# A nanobody against an archaeal CRM domain-containing protein

The target, a CRM domain-containing protein from Archaea: MVEHSLHIQLGKNGVTDNFIETLKLHFKNHGVVRISVLKSATRDKTELKKWCERILSGLGKNYTIKTIGYTVIVKKWRKDVRK

The starting binder, a nanobody of 126 residues: EVQLVESGGGVVQPGGSLRLSCAASGFTFSIGTMYWYRQAAGIERELIASISSDISTDYVKSVKGRFTISRDNSENTMYLQMNSLRAEDTGLYYCAKDQMIGIDPKEYIYRLQLYWGQGTLVTVSS

Backbone model:
Amino acid sequence: MVEHSLHIQLGKNGVTDNFIETLKLHFKNHGVVRISVLKSATRDKTELKKWCERILSGLGKNYTIKTIGYTVIVKKWRKDVRK
Amino acid sequence: EVQLVESGGGVVQPGGSLRLSCAASGFTFSIGTMYWYRQAAGIERELIASISSDISTDYVKSVKGRFTISRDNSENTMYLQMNSLRAEDTGLYYCAKDQMIGIDPKEYIYRLQLYWGQGTLVTVSS
Repeated sequence: MVEHSLHIQLGKNGVTDNFIETLKLHFKNHGVVRISVLKSATRDKTELKKWCERILSGLGKNYTIKTIGYTVIVKKWRKDVRK
Repeated sequence: EVQLVESGGGVVQPGGSLRLSCAASGFTFSIGTMYWYRQAAGIERELIASISSDISTDYVKSVKGRFTISRDNSENTMYLQMNSLRAEDTGLYYCAKDQMIGIDPKEYIYRLQLYWGQGTLVTVSS
């Protein structure tokens, strides 16, 4: 199955409730969302980890995250993959 | 070569209505989802509504029930009907569309990016 990944940016406002809603809507038509974390947002790896945890908490157990530098890659699965 | 041009912005009173248009041209072979975003002062652009190629619609909580996204394929135009407007709806409204920017052959993933219009200003003031 060919997947579509959407590339979006995360700026100075960080991971807000609206950002989580944006992700949910984008995942209706994309299997992967790649998030470029701008310098204006953060370059603190501890803060980035907290933001990734917030994203997963907001999305659910059928999502996974990995990071490559300051690119956050979120993938939606058909079934729960985190218990 | 997608070209997106928004129009219909203006000044309205709270409780009022406004209809935005987004004229689209140059659709690529991959028909993507179209979106309305808005940007208030000091805030990043935030998604408010989306419409897929099969006319399936979605809204964020803050606008659900007040805003209606629609699409007229014969006119290649997307609309946003905004009712019961509030001061917090003030901002620059953008239309956007998925645009393929590449293919990762090793991962078999189509890579998409949002393509943006220039925005149309909506001001809700008493």

The site on the target combines an N-terminal strand, including Glu3 to Ile8, with a helix that presents Asn18, Glu21, Thr22, Leu25, His26, Lys28 and Asn29. His30 follows in a loop. Numbering is sequential along each chain and follows no antibody scheme. All structures and binding changes here are computed, with none measured in the lab.

## The binder's loops near target His7 and Asn29

Is the Q113E variant worth synthesizing for tighter binding? Likely yes: it is predicted to bind far better than the start. The starting design has no reliable placement on the target, whereas Glu113, in CDR3, rests against target His7 and hydrogen-bonds to it. A carboxylate plausibly suits the hydrogen-bond donor on that ring. This variant becomes the current lead.

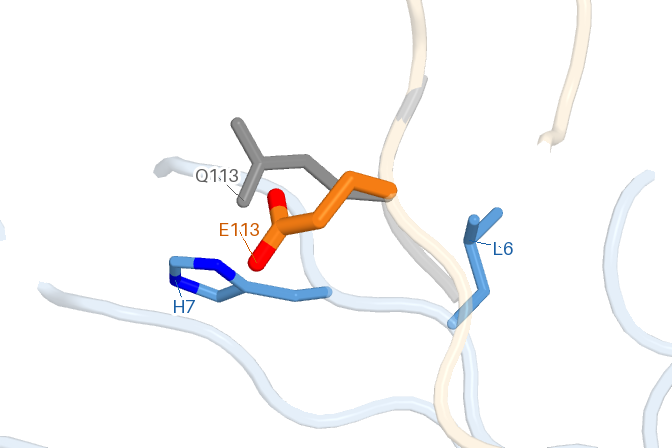
Q113E near target Leu6 and His7, with the old side chain in gray, the new one in orange and target residues in blue. These views use one predicted model apiece and draw its polar contacts as dashes; the text follows the consensus of the predictions, so the two can differ.

Which way does the predicted affinity move with S52Q? Upward, and the substitution joins the current lead. In CDR2, Ser52 only grazes target Asn29, and the longer Gln52 brushes Lys28 as well. Elsewhere, binder Tyr35 gains a hydrogen bond to target Asn29, while Glu113 loses its bond and packing with target His7. The benefit may therefore be indirect, arising from how the binder sits against the helix.

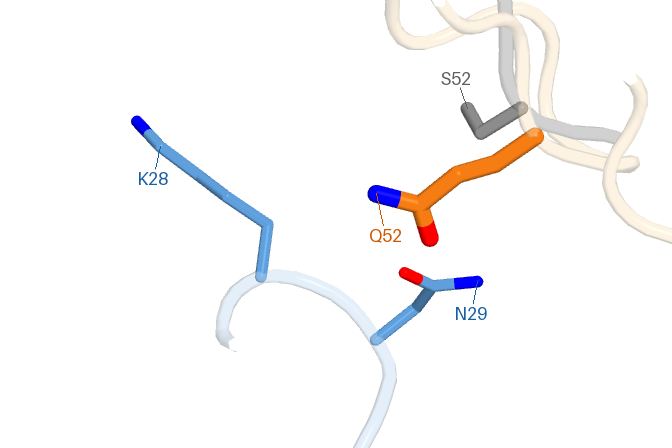
S52Q beside target Lys28 and Asn29.

Is the Y35Q variant predicted to be the better binder? No, it comes out far worse. Tyr35, in CDR1, lies against target His26 and hydrogen-bonds to Asn29. With glutamine there, no dependable complex emerges. An amide can still form hydrogen bonds, so the missing aromatic surface is the likelier problem.

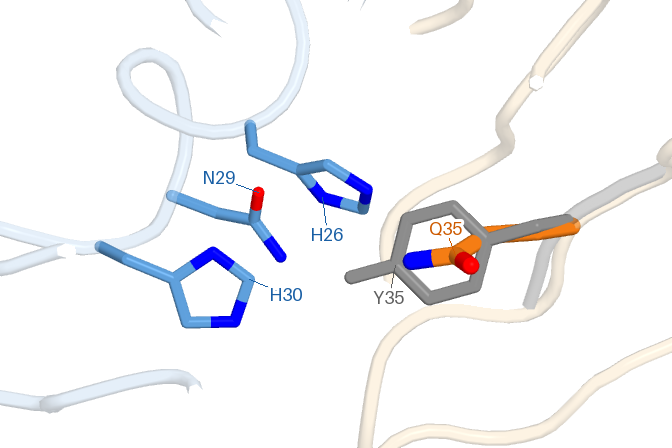
Y35Q with target His26, Asn29 and His30.

## CDR3 along the target's strand and His30

Would Y110E be worth making for a tighter grip? No, it is expected to bind far worse. Like tyrosine, Glu110 contacts target Val2 and His4 and pairs its backbone with Glu3 and Ser5, and it even adds a hydrogen bond to His4. Binder Glu44, Gln52 and Glu113 also gain contacts, but Thr33 loses its packing and Tyr35 its hydrogen bond at target Asn29. This mixed exchange does not clearly explain so large a drop, though a charged group may be a poor replacement for the ring.

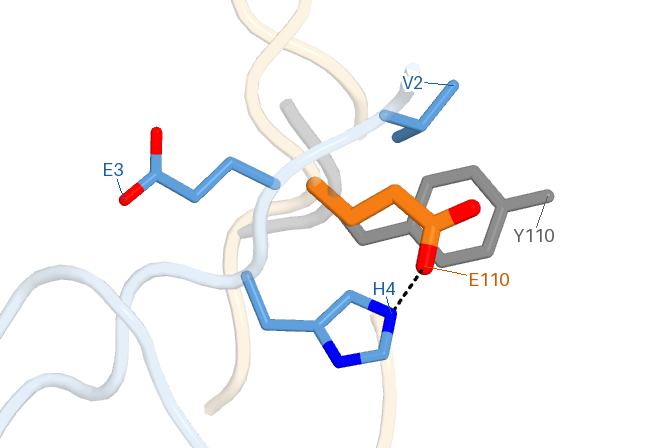
Y110E alongside target Val2, Glu3 and His4.

Where does the modelled affinity go with D98T? Sharply downward. Binder Asp98 hydrogen-bonds to target His30, and the threonine variant cannot be placed with confidence. Its neutral, branched side chain probably cannot reproduce the way a carboxylate meets the histidine.

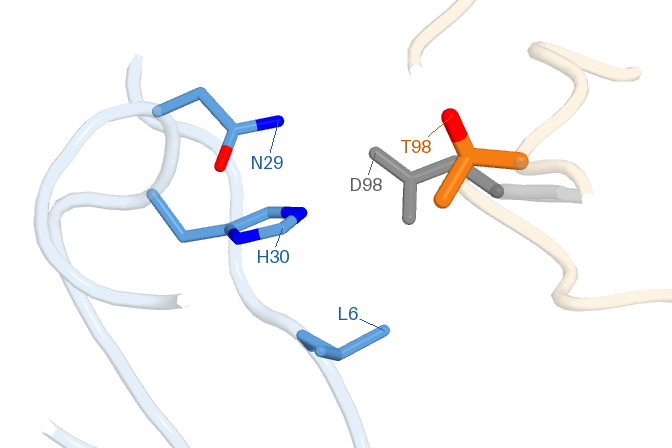
D98T with target Leu6, Asn29 and His30.

Does L112S make a better predicted binder? No, a far worse one. Binder Leu112 nestles against target His4 and Leu6 while its backbone bonds to Ser5 and His7. With serine, the binding mode becomes uncertain. Serine offers the same backbone groups, which suggests that the strand pairing needs side-chain packing to support it.

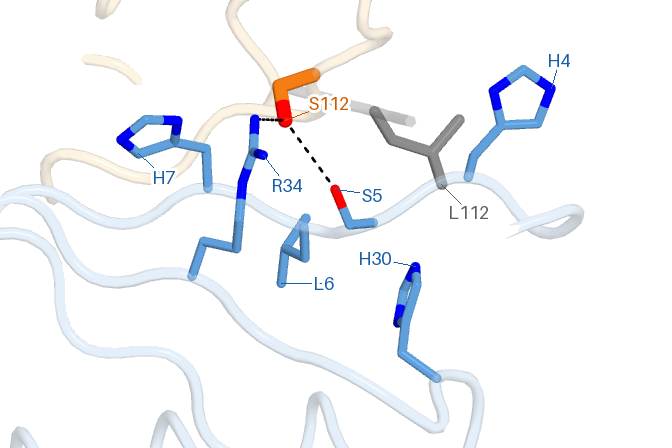
L112S among target His4, Ser5, Leu6, His7, His30 and Arg34.

## The face of the target's helix

Is Q52T worth synthesizing to strengthen binding? No, predicted binding is far weaker. Binder Thr52 still skims target Asn29 but no longer reaches Lys28. Although Glu113 recovers its contacts with target His7, binder Thr33 and Tyr35 both lose their hydrogen bonds to Asn29, and Thr33 its packing too. As with serine, a short side chain here seems to support those neighbours less well than glutamine does.

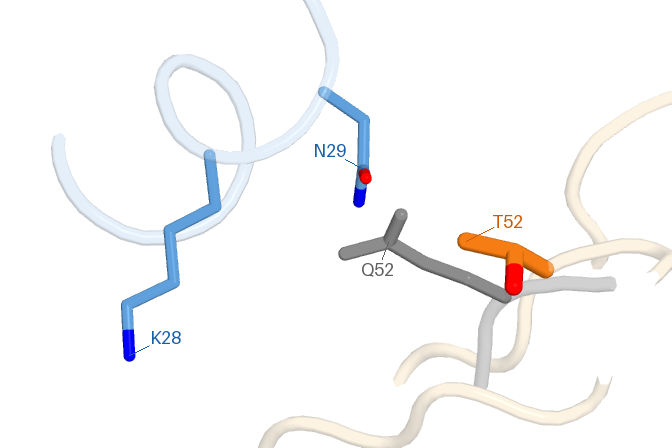
Q52T next to target Lys28 and Asn29.

In which direction does L114D move the computed affinity? Steeply down. Leu114, in CDR3, sits against target Leu6 and His26, spanning strand and helix. The aspartate variant finds no convincing position, probably because it removes a hydrophobic contact and puts a charge where shedding water is costly.

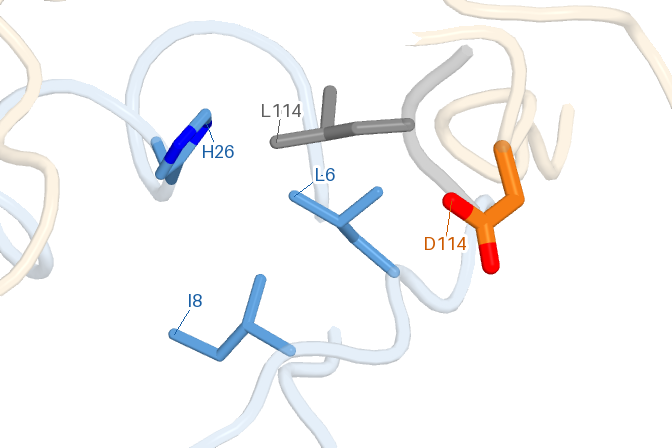
L114D with target Leu6, Ile8 and His26.

Is D58Q predicted to improve on the current lead? No, it falls far behind. Asp58, in CDR2, lies against target Leu25 and Lys28 and forms a salt bridge with the lysine. Glutamine leaves the complex poorly defined, and the loss of that charge pairing is a likely cause.

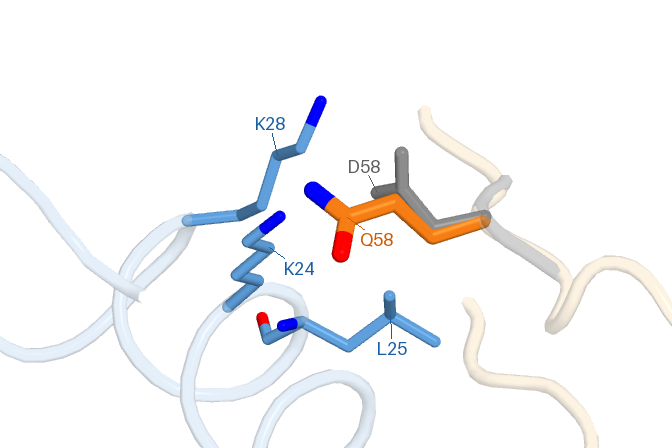
D58Q near target Lys24, Leu25 and Lys28.

## The paired strands and the CDR1 contact at target Asn29

Does L112Y merit synthesis if tighter binding is the goal? Likely yes: it is predicted to bind better, and it is carried into the current lead. Binder Tyr112 keeps leucine's packing against target His4 and Leu6 and the backbone bonds to Ser5 and His7, then adds a hydrogen bond to His4. A large ring with a polar tip seems well matched to this partly greasy, partly polar patch.

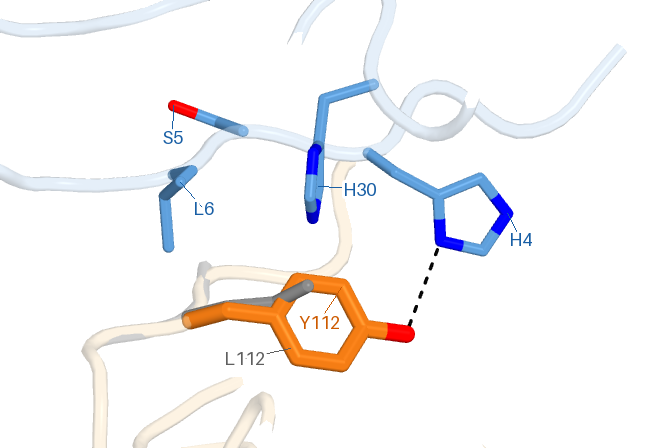
L112Y beside target His4, Ser5, Leu6 and His30.

Which way is affinity expected to move with T33L? Far downward. Thr33, in CDR1, hydrogen-bonds to target Asn29, whereas the leucine variant has no trustworthy docking. Leucine is bulkier and lacks a hydroxyl, so it may crowd the target's amide while offering it no partner.

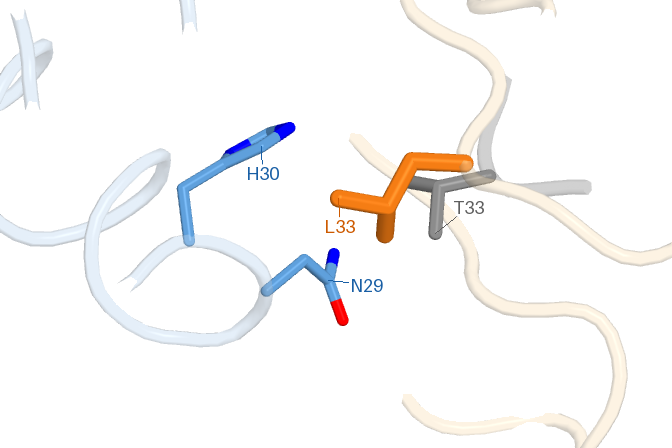
T33L with target Asn29 and His30.

Is the Y108H variant the better binder in the predictions? No, it is comparable, and the current lead keeps Tyr108. Either residue at this CDR3 position makes the same backbone hydrogen bond with target Glu3. That may be why exchanging one ring for another matters little.

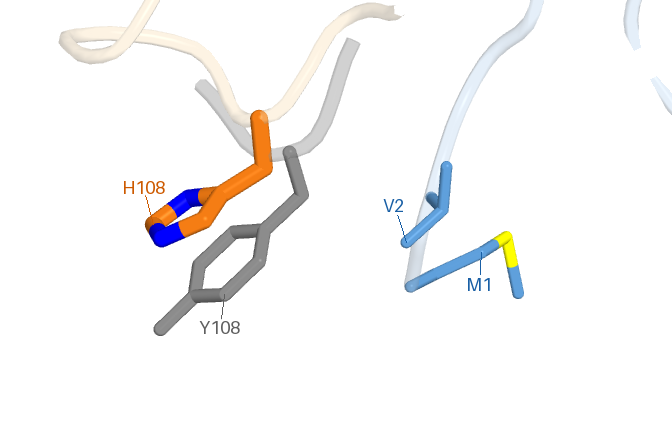
Y108H near target Met1 and Val2.

Is Y112E worth making in pursuit of tighter binding? No, it is predicted to bind far worse. Binder Tyr112 covers target His4 and Leu6 and hydrogen-bonds to His4, but glutamate yields no reliable arrangement. Taken with the serine trial, this suggests that polar groups are not enough here without the nonpolar bulk that leucine and tyrosine share.

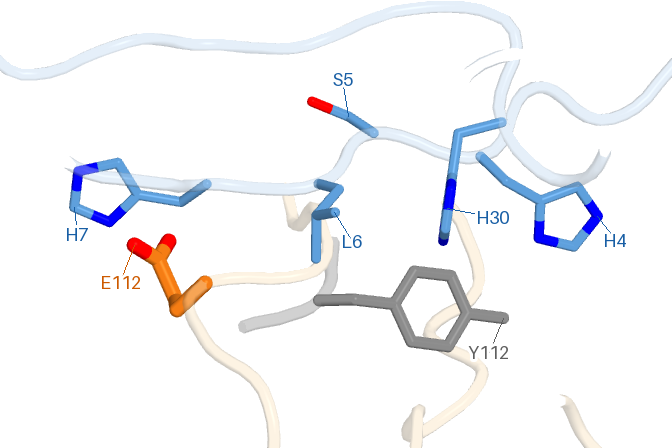
Y112E among target His4, Ser5, Leu6, His7 and His30.

Where does T33N take the predicted affinity? Essentially nowhere, so Thr33 stays. Binder Asn33 leans on target Asn29 in place of threonine's hydrogen bond. That particular bond appears dispensable, and the contrast with leucine points to a preference for a small, polar side chain.

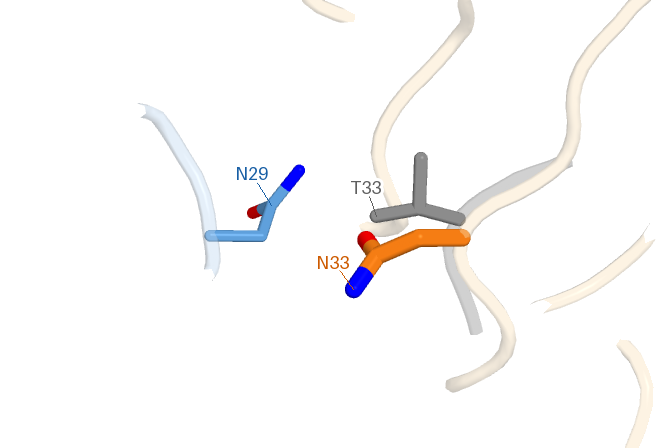
T33N beside target Asn29.

## The target's histidines and the rim of the site

Is Y35A predicted to bind better? No, far worse. In the current lead, Tyr35 presses against target His26, and trimming it to a methyl group leaves the binder's placement in doubt. Alanine and glutamine fare alike, strengthening the inference that the ring matters.

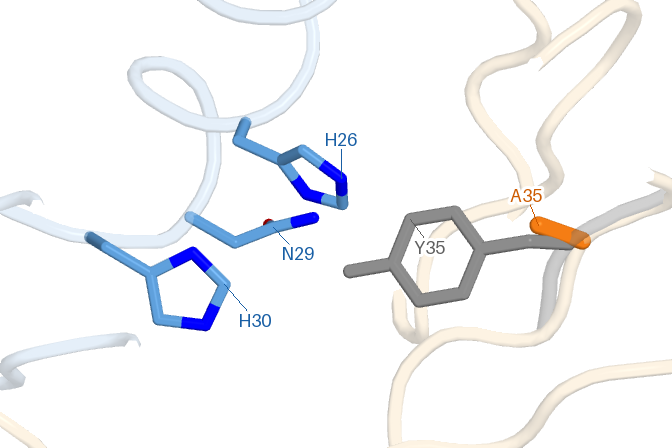
Y35A with target His26, Asn29 and His30.

Would D98N repay synthesis as a tighter binder? No, its computed binding is far weaker. Binder Asn98 keeps the hydrogen bond to target His30, so the contacts alone do not explain the result. Asparagine is close to aspartate in shape but, like threonine, is neutral, which suggests that the negative charge is important.

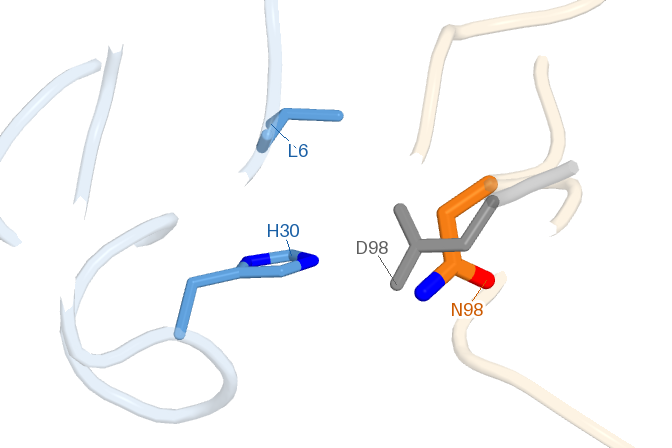
D98N near target Leu6 and His30.

How does the modelled affinity shift with E113M? Downward, so the current lead keeps Glu113. Both binder side chains make only glancing contact with target Leu6 and His7, and no lost bond accounts for the decline. Since glutamate outperforms both glutamine and methionine, a longer-range electrostatic effect is possible.

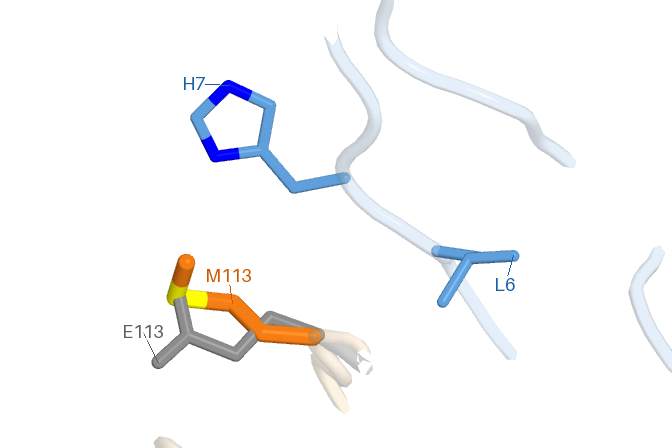
E113M beside target Leu6 and His7.

Is the Y59L variant predicted to be the stronger binder? No, it is about equal and is not adopted. Tyr59, in CDR2, only brushes target Glu21 and Leu25. Leu59 makes no consistent contact, while the backbone of binder Leu47 gains a hydrogen bond to target Asn18. Position 59 appears peripheral.

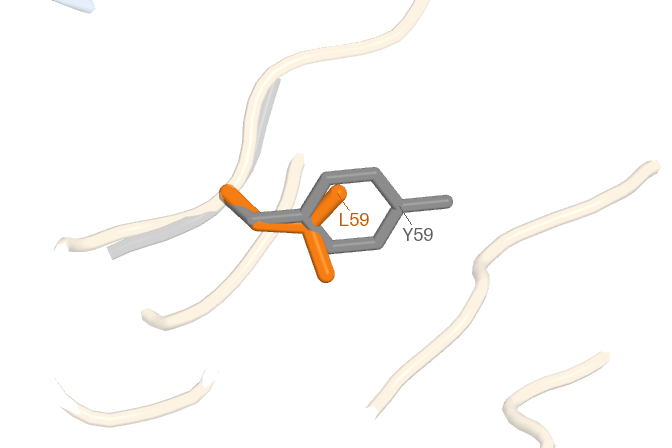
A close-up of Y59L in the binder.

## The whole interface

The best design overall carries Q113E, S52Q and L112Y. Its interface is modelled with confidence, and it is predicted to bind far better than the start.

Its sequence: EVQLVESGGGVVQPGGSLRLSCAASGFTFSIGTMYWYRQAAGIERELIASIQSDISTDYVKSVKGRFTISRDNSENTMYLQMNSLRAEDTGLYYCAKDQMIGIDPKEYIYRYELYWGQGTLVTVSS

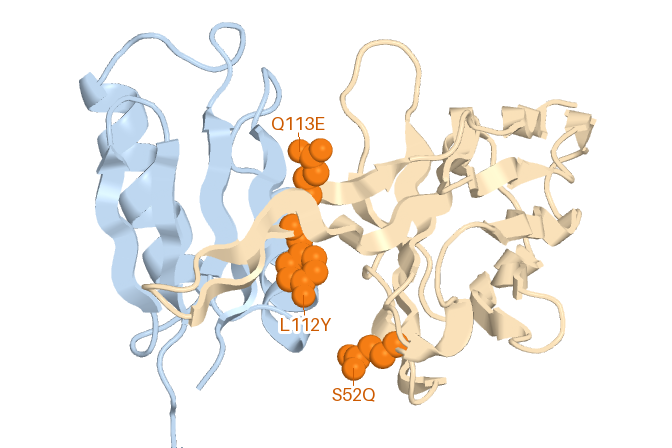
The final complex, with the target in pale blue, the binder in pale orange and side chains that differ from the start as orange spheres.

The predictions favor a binder whose CDR3 pairs with the target's N-terminal strand through the backbones of positions 108, 110 and 112. Along that stretch they favor substantial packing side chains: tyrosine at 110, tyrosine ahead of leucine at 112, and leucine at 114. Position 108 accepts either tyrosine or histidine.

Against the target's helix, they favor the ring of Tyr35, a small polar residue at 33 and glutamine at 52. Acidic binder residues do best at three places: Asp58 opposite target Lys28, Asp98 opposite His30 and Glu113 near His7. Framework residues Tyr37, Glu44, Glu46, Leu47, Val60 and Lys61 extend the interface, though no trial varies them.

The changes to avoid, on these predictions, are acids at binder positions 110, 112 and 114, loss of bulk at 35 or 112, leucine at 33, threonine at 52, and neutral replacements for the acids at 58, 98 and 113.